The target is a DUF59 domain-containing protein from Bacteroidota, possibly a single domain of it: MIEPKSDIEKDILLALQQVFDPEIPVNIYELGLIYGLEVDKANNVLVTMTLTSPNCPAADQLVEDVKSAVEDVPKVADVDIKIVFEPEWSMKMMSEAALLELGML

The starting binder is a nanobody: QVQLQESGGGLVQAGGSLRLSCKASGITSRNVLRTWYRQAPGKERELVALIFPNGYTDTVDSVKGRFTISRDNVQNTVYLEMNNLKPEDTAVYYCNARDLDTKENYWGQGTQVTVSS

The predicted pose of the binder on its target:
């Protein structure tokens, strides 16, 4: 799980918790989809994230939802979303809260 | 009323294979997580494998490469293909269905798998 290093990063991570995977009903932060968060001195944001499957048909909508959620954070300038598939996502990346929500604990 | 019935368990020699089935009846939701658990004597029930509504599957490390979960939506049945079985795989295997909208859990009665050395 990524921990915030600044107030703006905290606000971005909170915004990401409002975005849900279209196929697994858990927010993308608790699901473990966020691999990196970078904010530069001009408050341009790069979110590095993955998908639960490389063939996810809803990937474009999810990326758009993430971008919109981060753009709505005060003081955020440009937002870019980078999709990666390494390391491959697995259920081990889910938080304890996600596991509880899915009835796996 | 939702009911789950496991079948396909039995006695098998180490290195052998079994295919477990879990037929569900009465499930009307499309948003259902299907899971296999197992419980060995004196141990807590543990997750083995899962399949999400979207078809994503995963297995725990101890069975990875040996066990495969799959689903037949027409028969409303979930399978666990178990290969290269080891004595430590001996347990009662339970299937679970979780409605991800209502958060209801349904359990089967279990099927015994015994792997002799």

The site combines target loop residues, including E23, I24, P25, W89, G103 and M104, with the helical residues M91, K92, E101 and L102. The binder's L47 and L50 lie against M91, its F52 against I24 and L102, and its L100 against P25. Binder Y37, D58 and R98 hydrogen-bond to the target backbone, while binder D61 and K103 form salt bridges with K92 and E101, respectively.

All structures and outcomes here are model predictions, and experiments might show something different. Numbering is sequential along each chain, without an antibody scheme. Every change is made in the binder, and each variant is compared with the reference, the best design up to that point.

## Variant 1: Y56S/K103T

Y56S/K103T is predicted to bind more weakly than the starting design. In CDR2, Y56 rests against target W89, whereas the small serine only grazes target T52 and S53. In CDR3, threonine cannot replace the lysine's salt bridge to target E101. Binder D58 gains contact with target S90, but either loss could account for the decline.

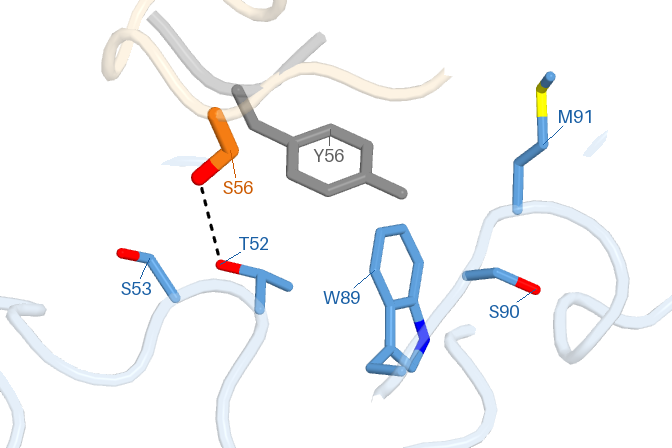
Y56S near target T52, S53 and W89, with the old side chain in gray, the new one in orange and target residues in blue. The close-ups each come from a single predicted structure, whose polar contacts are dashed; the text counts only contacts that most of the models share.

## Variant 2: Y56F

Y56F alone leaves predicted binding about level. Phenylalanine preserves the ring contact with target W89, and framework L47 additionally reaches target M104. The tyrosine hydroxyl thus appears dispensable. The starting design remains the reference.

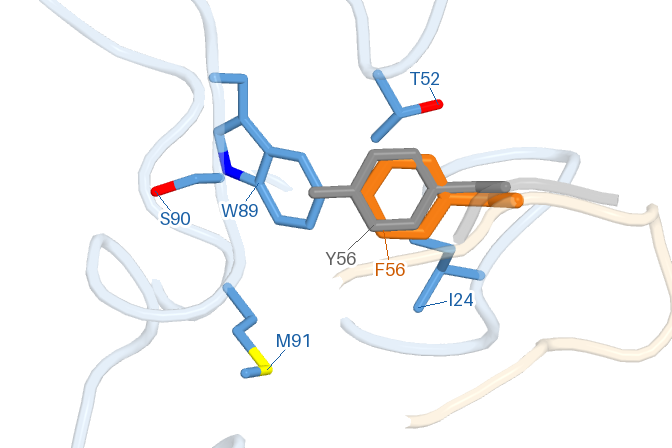
Y56F beside target T52 and W89.

## Variant 3: Y56I/L100P

With Y56I/L100P, the binder comes out far behind in the prediction and has no reliable placement on the target. Isoleucine removes the flat ring that meets target W89, while proline replaces the leucine against target P25 and restricts the CDR3 backbone. Their effects cannot be separated.

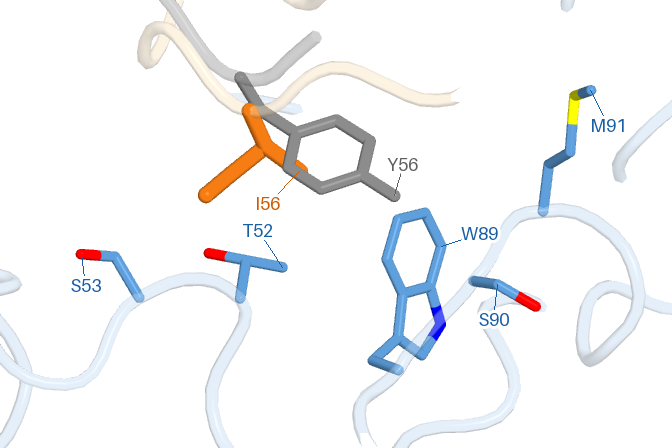
Y56I near target W89, S90 and M91.

## Variant 4: L50N

L50N is predicted to bind much worse. The CDR2 leucine sits against target M91 and M104, and with asparagine the arrangement of the complex becomes uncertain. A polar amide is probably a poor partner for these nonpolar methionines.

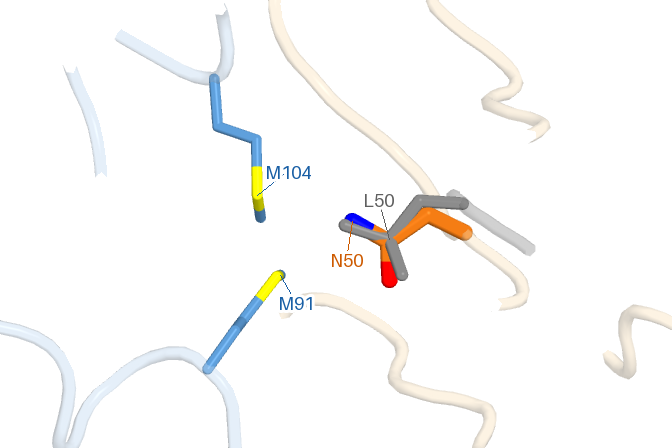
L50N with target M91 and M104.

## Variant 5: Y56W

The change Y56W comes out behind in the prediction. Tyrosine lies against target W89, but the tryptophan variant cannot be positioned with confidence. Since phenylalanine is tolerated, the larger double ring may simply fit this space less well.

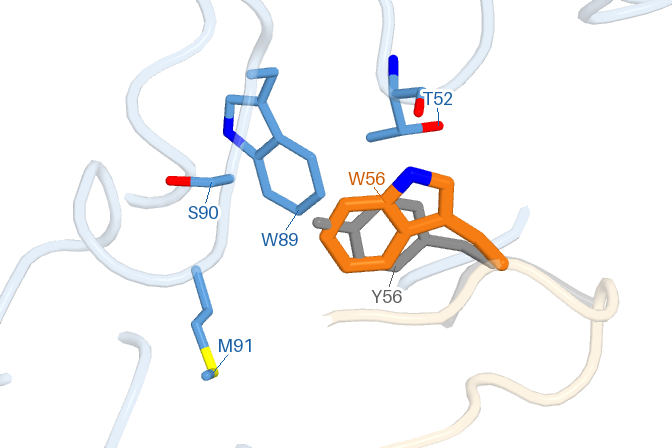
Y56W near target T52 and W89.

## Variant 6: Y56F/L100F

Y56F/L100F is predicted to bind more tightly and becomes the reference. F56 keeps the contact with target W89. Binder F100 still touches target P25 and now also reaches target L102, although binder R98 loses its hydrogen bond to the L102 backbone. Because Y56F alone is neutral, the gain probably comes from the broader ring at position 100 covering more nonpolar surface.

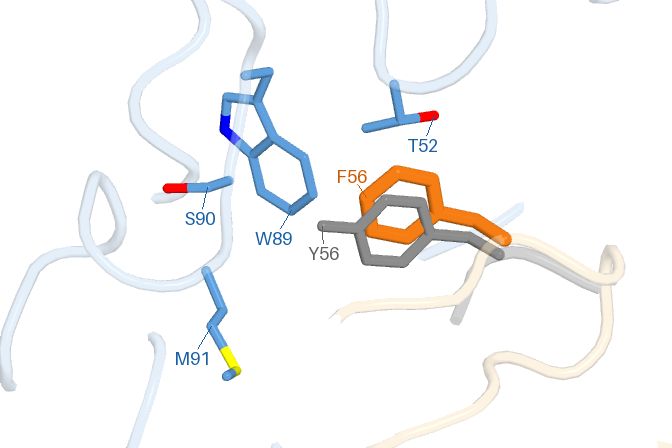
The Y56F change of this pair, beside target T52 and W89.

## Variant 7: R98F

Introducing R98F gives a design predicted to bind far more weakly. The CDR3 arginine hydrogen-bonds to the backbone of target E101 and lies along target L102 and G103. Phenylalanine cannot donate that bond, which may matter in this background, but no dependable model of the complex emerges to establish the cause.

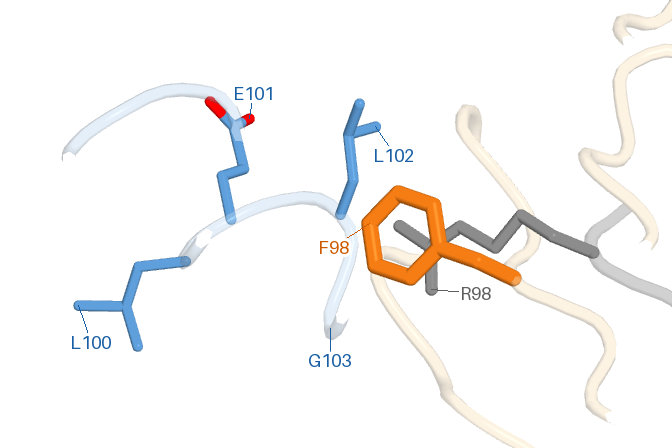
R98F near target E101, L102 and G103.

## Variant 8: L33W

L33W falls far behind in the prediction. Binder L33, in CDR1, touches target M104, and the tryptophan version finds no convincing orientation on the target. Both side chains are hydrophobic, so excess bulk is a plausible explanation.

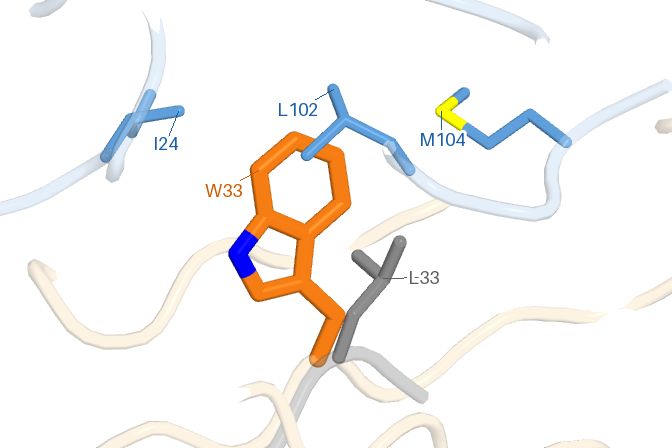
L33W among target I24, L102 and M104.

## Variant 9: D58L

For D58L, the prediction is much weaker binding. The CDR2 aspartate contacts target S90 and M91 and hydrogen-bonds to the M91 backbone. Leucine touches target W89 and M91 but cannot make that bond.

The surrounding interface also rearranges. Binder F52 gains target P25, and binder N54 and F56 make new contacts with target E23. Meanwhile, the binder's L33 loses M104, its L50 loses M91 and its F56 loses W89. The aspartate's hydrogen bond may therefore help hold the neighboring hydrophobic contacts in register.

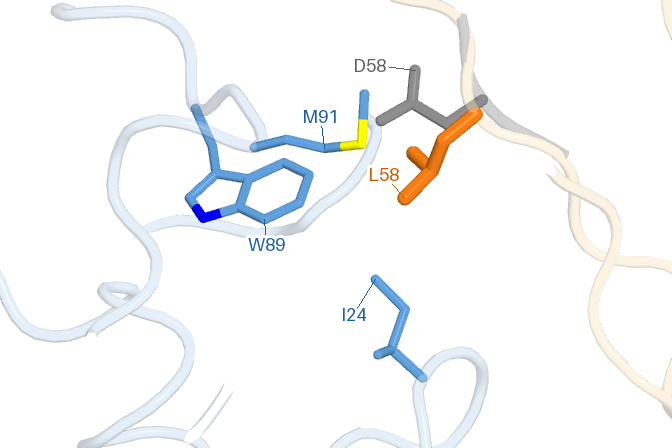
D58L near target I24, W89 and M91, with the old binder superimposed on the new pose.

## Variant 10: F52W/D58F

The pair F52W/D58F is predicted to bind far worse, and its position on the target is unresolved. Tryptophan enlarges a CDR2 ring that already meets target I24, W89 and L102, while phenylalanine at 58 removes the hydrogen bond to the target M91 backbone. The latter echoes D58L, so F52W cannot be judged separately.

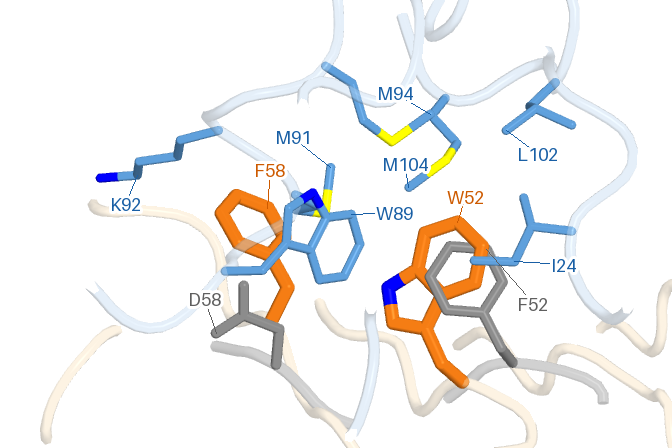
F52W/D58F near target I24, W89, M91 and L102.

## Variant 11: L50Q/F52Y

L50Q/F52Y comes out far behind in the prediction, without a trustworthy binding mode. Glutamine replaces the leucine facing target M91 and M104, and tyrosine adds a hydroxyl to the ring facing target I24, W89 and L102. Both bring polarity to a largely nonpolar surface. The result resembles L50N, though the share due to each change is unknown.

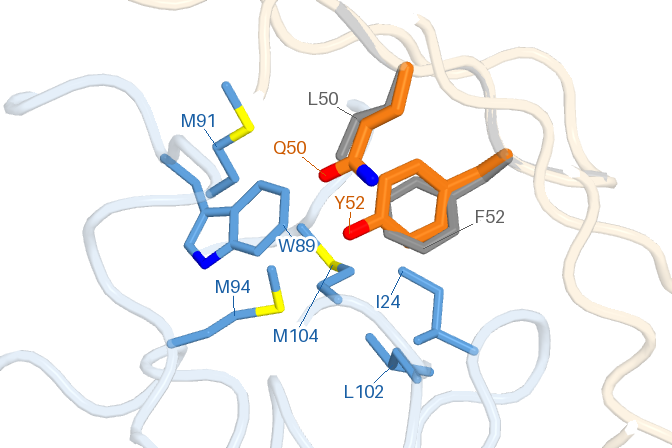
L50Q/F52Y near target I24, M91, L102 and M104, with the variant superimposed on the earlier design's pose.

## Variant 12: V32S

V32S is predicted to bind better and is carried forward into the reference. Neither valine nor serine at this CDR1 position makes a persistent contact with the target, so the contacts do not explain the gain. An indirect effect on loop shape is possible.

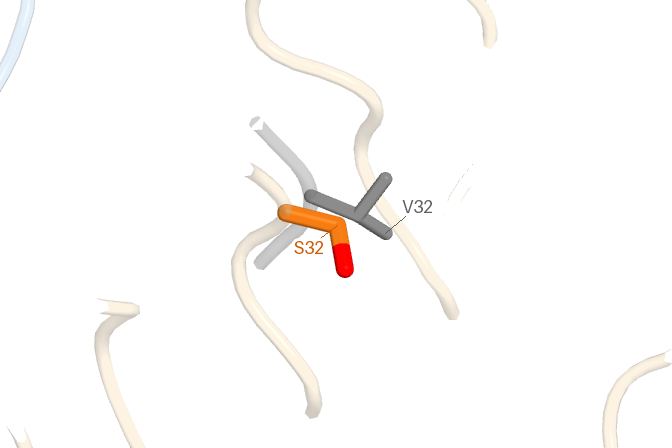
V32S, with no target residue close enough to be drawn.

## Variant 13: N105H

With N105H, the design is predicted to bind more weakly. The CDR3 asparagine only brushes target G103, whereas histidine settles against it. The closer contact brings no benefit here, and the contacts offer no clear reason for the decline.

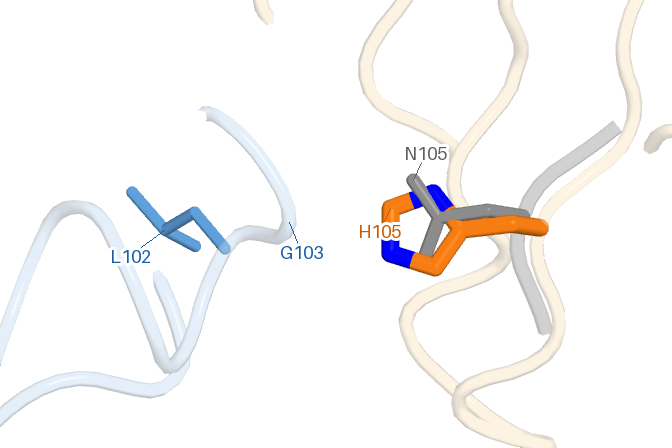
N105H beside target L102 and G103.

## Variant 14: T57S

T57S comes out ahead in the prediction and joins the reference. The CDR2 threonine has no lasting target contact, and serine only skims target W89. Elsewhere, binder D58 gains a hydrogen bond to target S90 and binder L33 reaches target L102, while binder F52 loses W89. Removing a methyl group may let the loop settle differently, with the benefit arising through other residues.

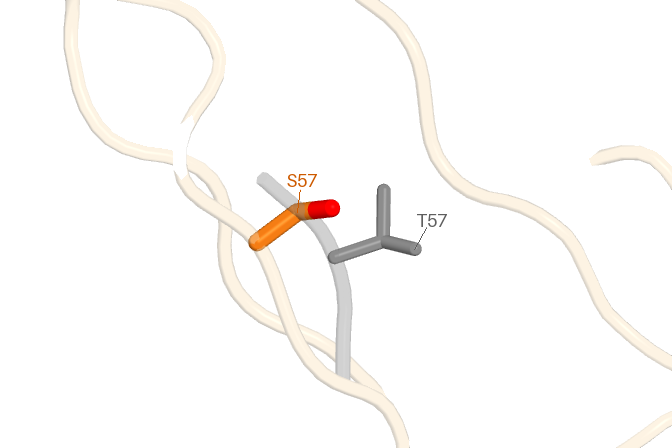
T57S, with no target residue near enough to appear.

## Variant 15: R98F

On the reference that now carries S32 and S57, R98F is predicted to bind about equally well. The ring lies against target E101, L102 and G103, without the arginine's hydrogen bond to the E101 backbone. Binder N54 gains a hydrogen bond to target D21, and binder L33 loses target L102. The contrast with variant 7 suggests that the need for arginine depends on the rest of the binder. R98 is retained.

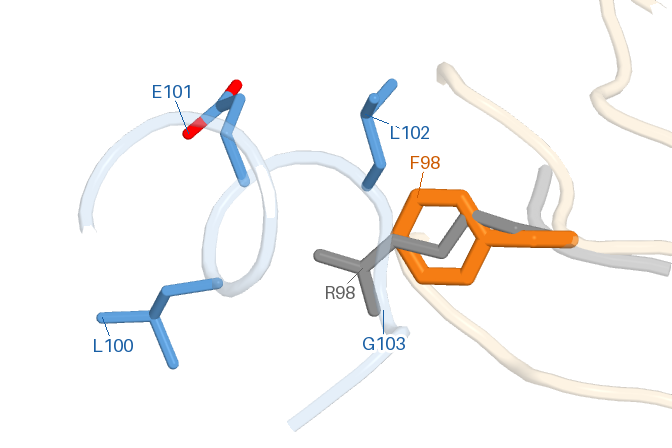
R98F against target E101, L102 and G103.

## Variant 16: N105H

Repeating N105H on this reference makes little difference to predicted binding. Here the asparagine hydrogen-bonds to the backbone of target G103, and histidine keeps that bond while also resting against the glycine. The shared bond may explain why the exchange is tolerated now, unlike in variant 13. The reference keeps N105.

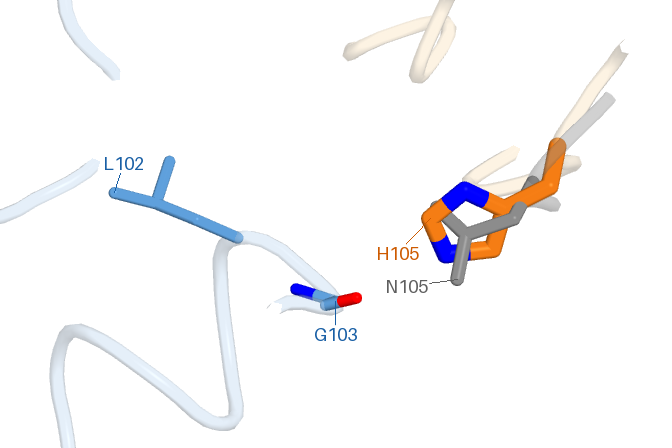
N105H next to target L102 and G103.

## Variant 17: D101E

D101E comes out roughly even in the prediction and is not adopted. This CDR3 change lengthens the side chain while conserving its charge. Neither acid engages the target consistently, which fits the lack of effect.

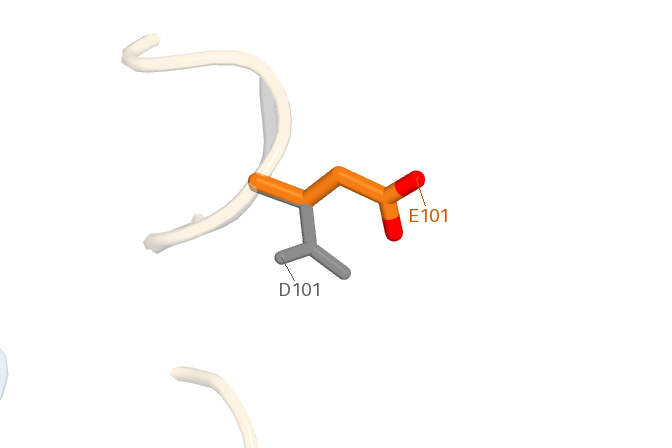
Binder D101E, with no target residue within drawing range.

## Variant 18: D101E/N105H

Combining D101E/N105H leaves predicted binding essentially unchanged, and the reference stands. Binder E101 still makes no steady contact, while H105 touches target G103 and bonds to its backbone. Binder N54 and R98 gain hydrogen bonds to target D21 and the L102 backbone, respectively, but binder L33 loses target M104 and binder V60 loses target M91. These shifts may offset one another.

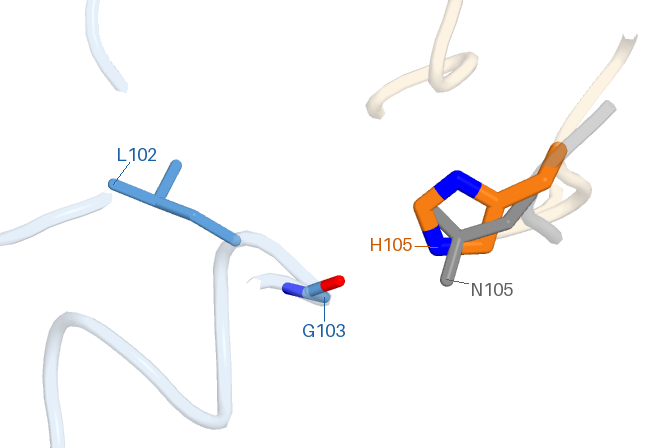
The N105H change of this pair, near target L102 and G103.

## The resulting design

The best design overall is variant 14, which carries V32S/Y56F/T57S/L100F. It has a confidently modelled interface and is predicted to bind far more tightly than the starting nanobody.

Its sequence is: QVQLQESGGGLVQAGGSLRLSCKASGITSRNSLRTWYRQAPGKERELVALIFPNGFSDTVDSVKGRFTISRDNVQNTVYLEMNNLKPEDTAVYYCNARDFDTKENYWGQGTQVTVSS

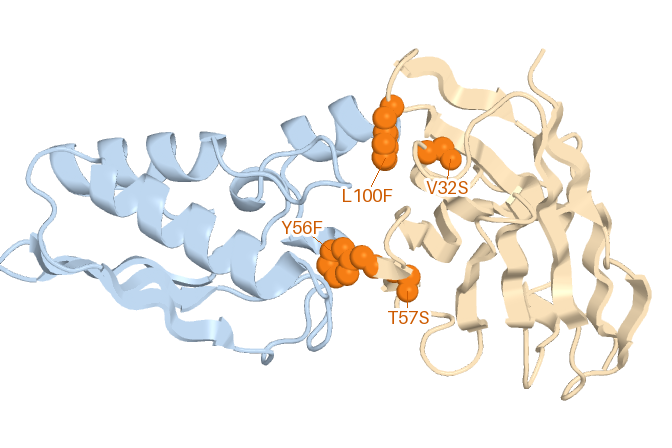
The whole final complex, with the target in pale blue, the binder in pale orange and side chains that differ from the start as orange spheres.

## What the target asks of a binder

The predictions favor well-fitted hydrophobic side chains across the center of the site. Binder L33, L47, L50 and V60 together cover target M91, L102 and M104, and binder F52 meets target I24 and L102. A single aromatic ring, phenylalanine or tyrosine, suits binder position 56 against target W89. Phenylalanine appears preferable to leucine at binder position 100, where it spans target P25 and L102.

Among the polar contacts, aspartate at binder position 58 has the clearest support, bonding to target S90 and the M91 backbone. Binder R98 and N105 bond to the backbone of target E101 and G103, respectively; their replacements are at best neutral and can be costly, depending on the background. The design also retains binder N54 against target E23 and T52, and the salt bridges from binder D61 to target K92 and binder K103 to target E101, though none is tested alone. Serine is favored at binder positions 32 and 57, probably for indirect reasons.

The predictions argue against polar amides at binder position 50, tryptophan at 33 or 56, and hydrophobic replacements for D58. Added bulk appears useful only where it reaches more nonpolar surface while leaving the central contacts in place.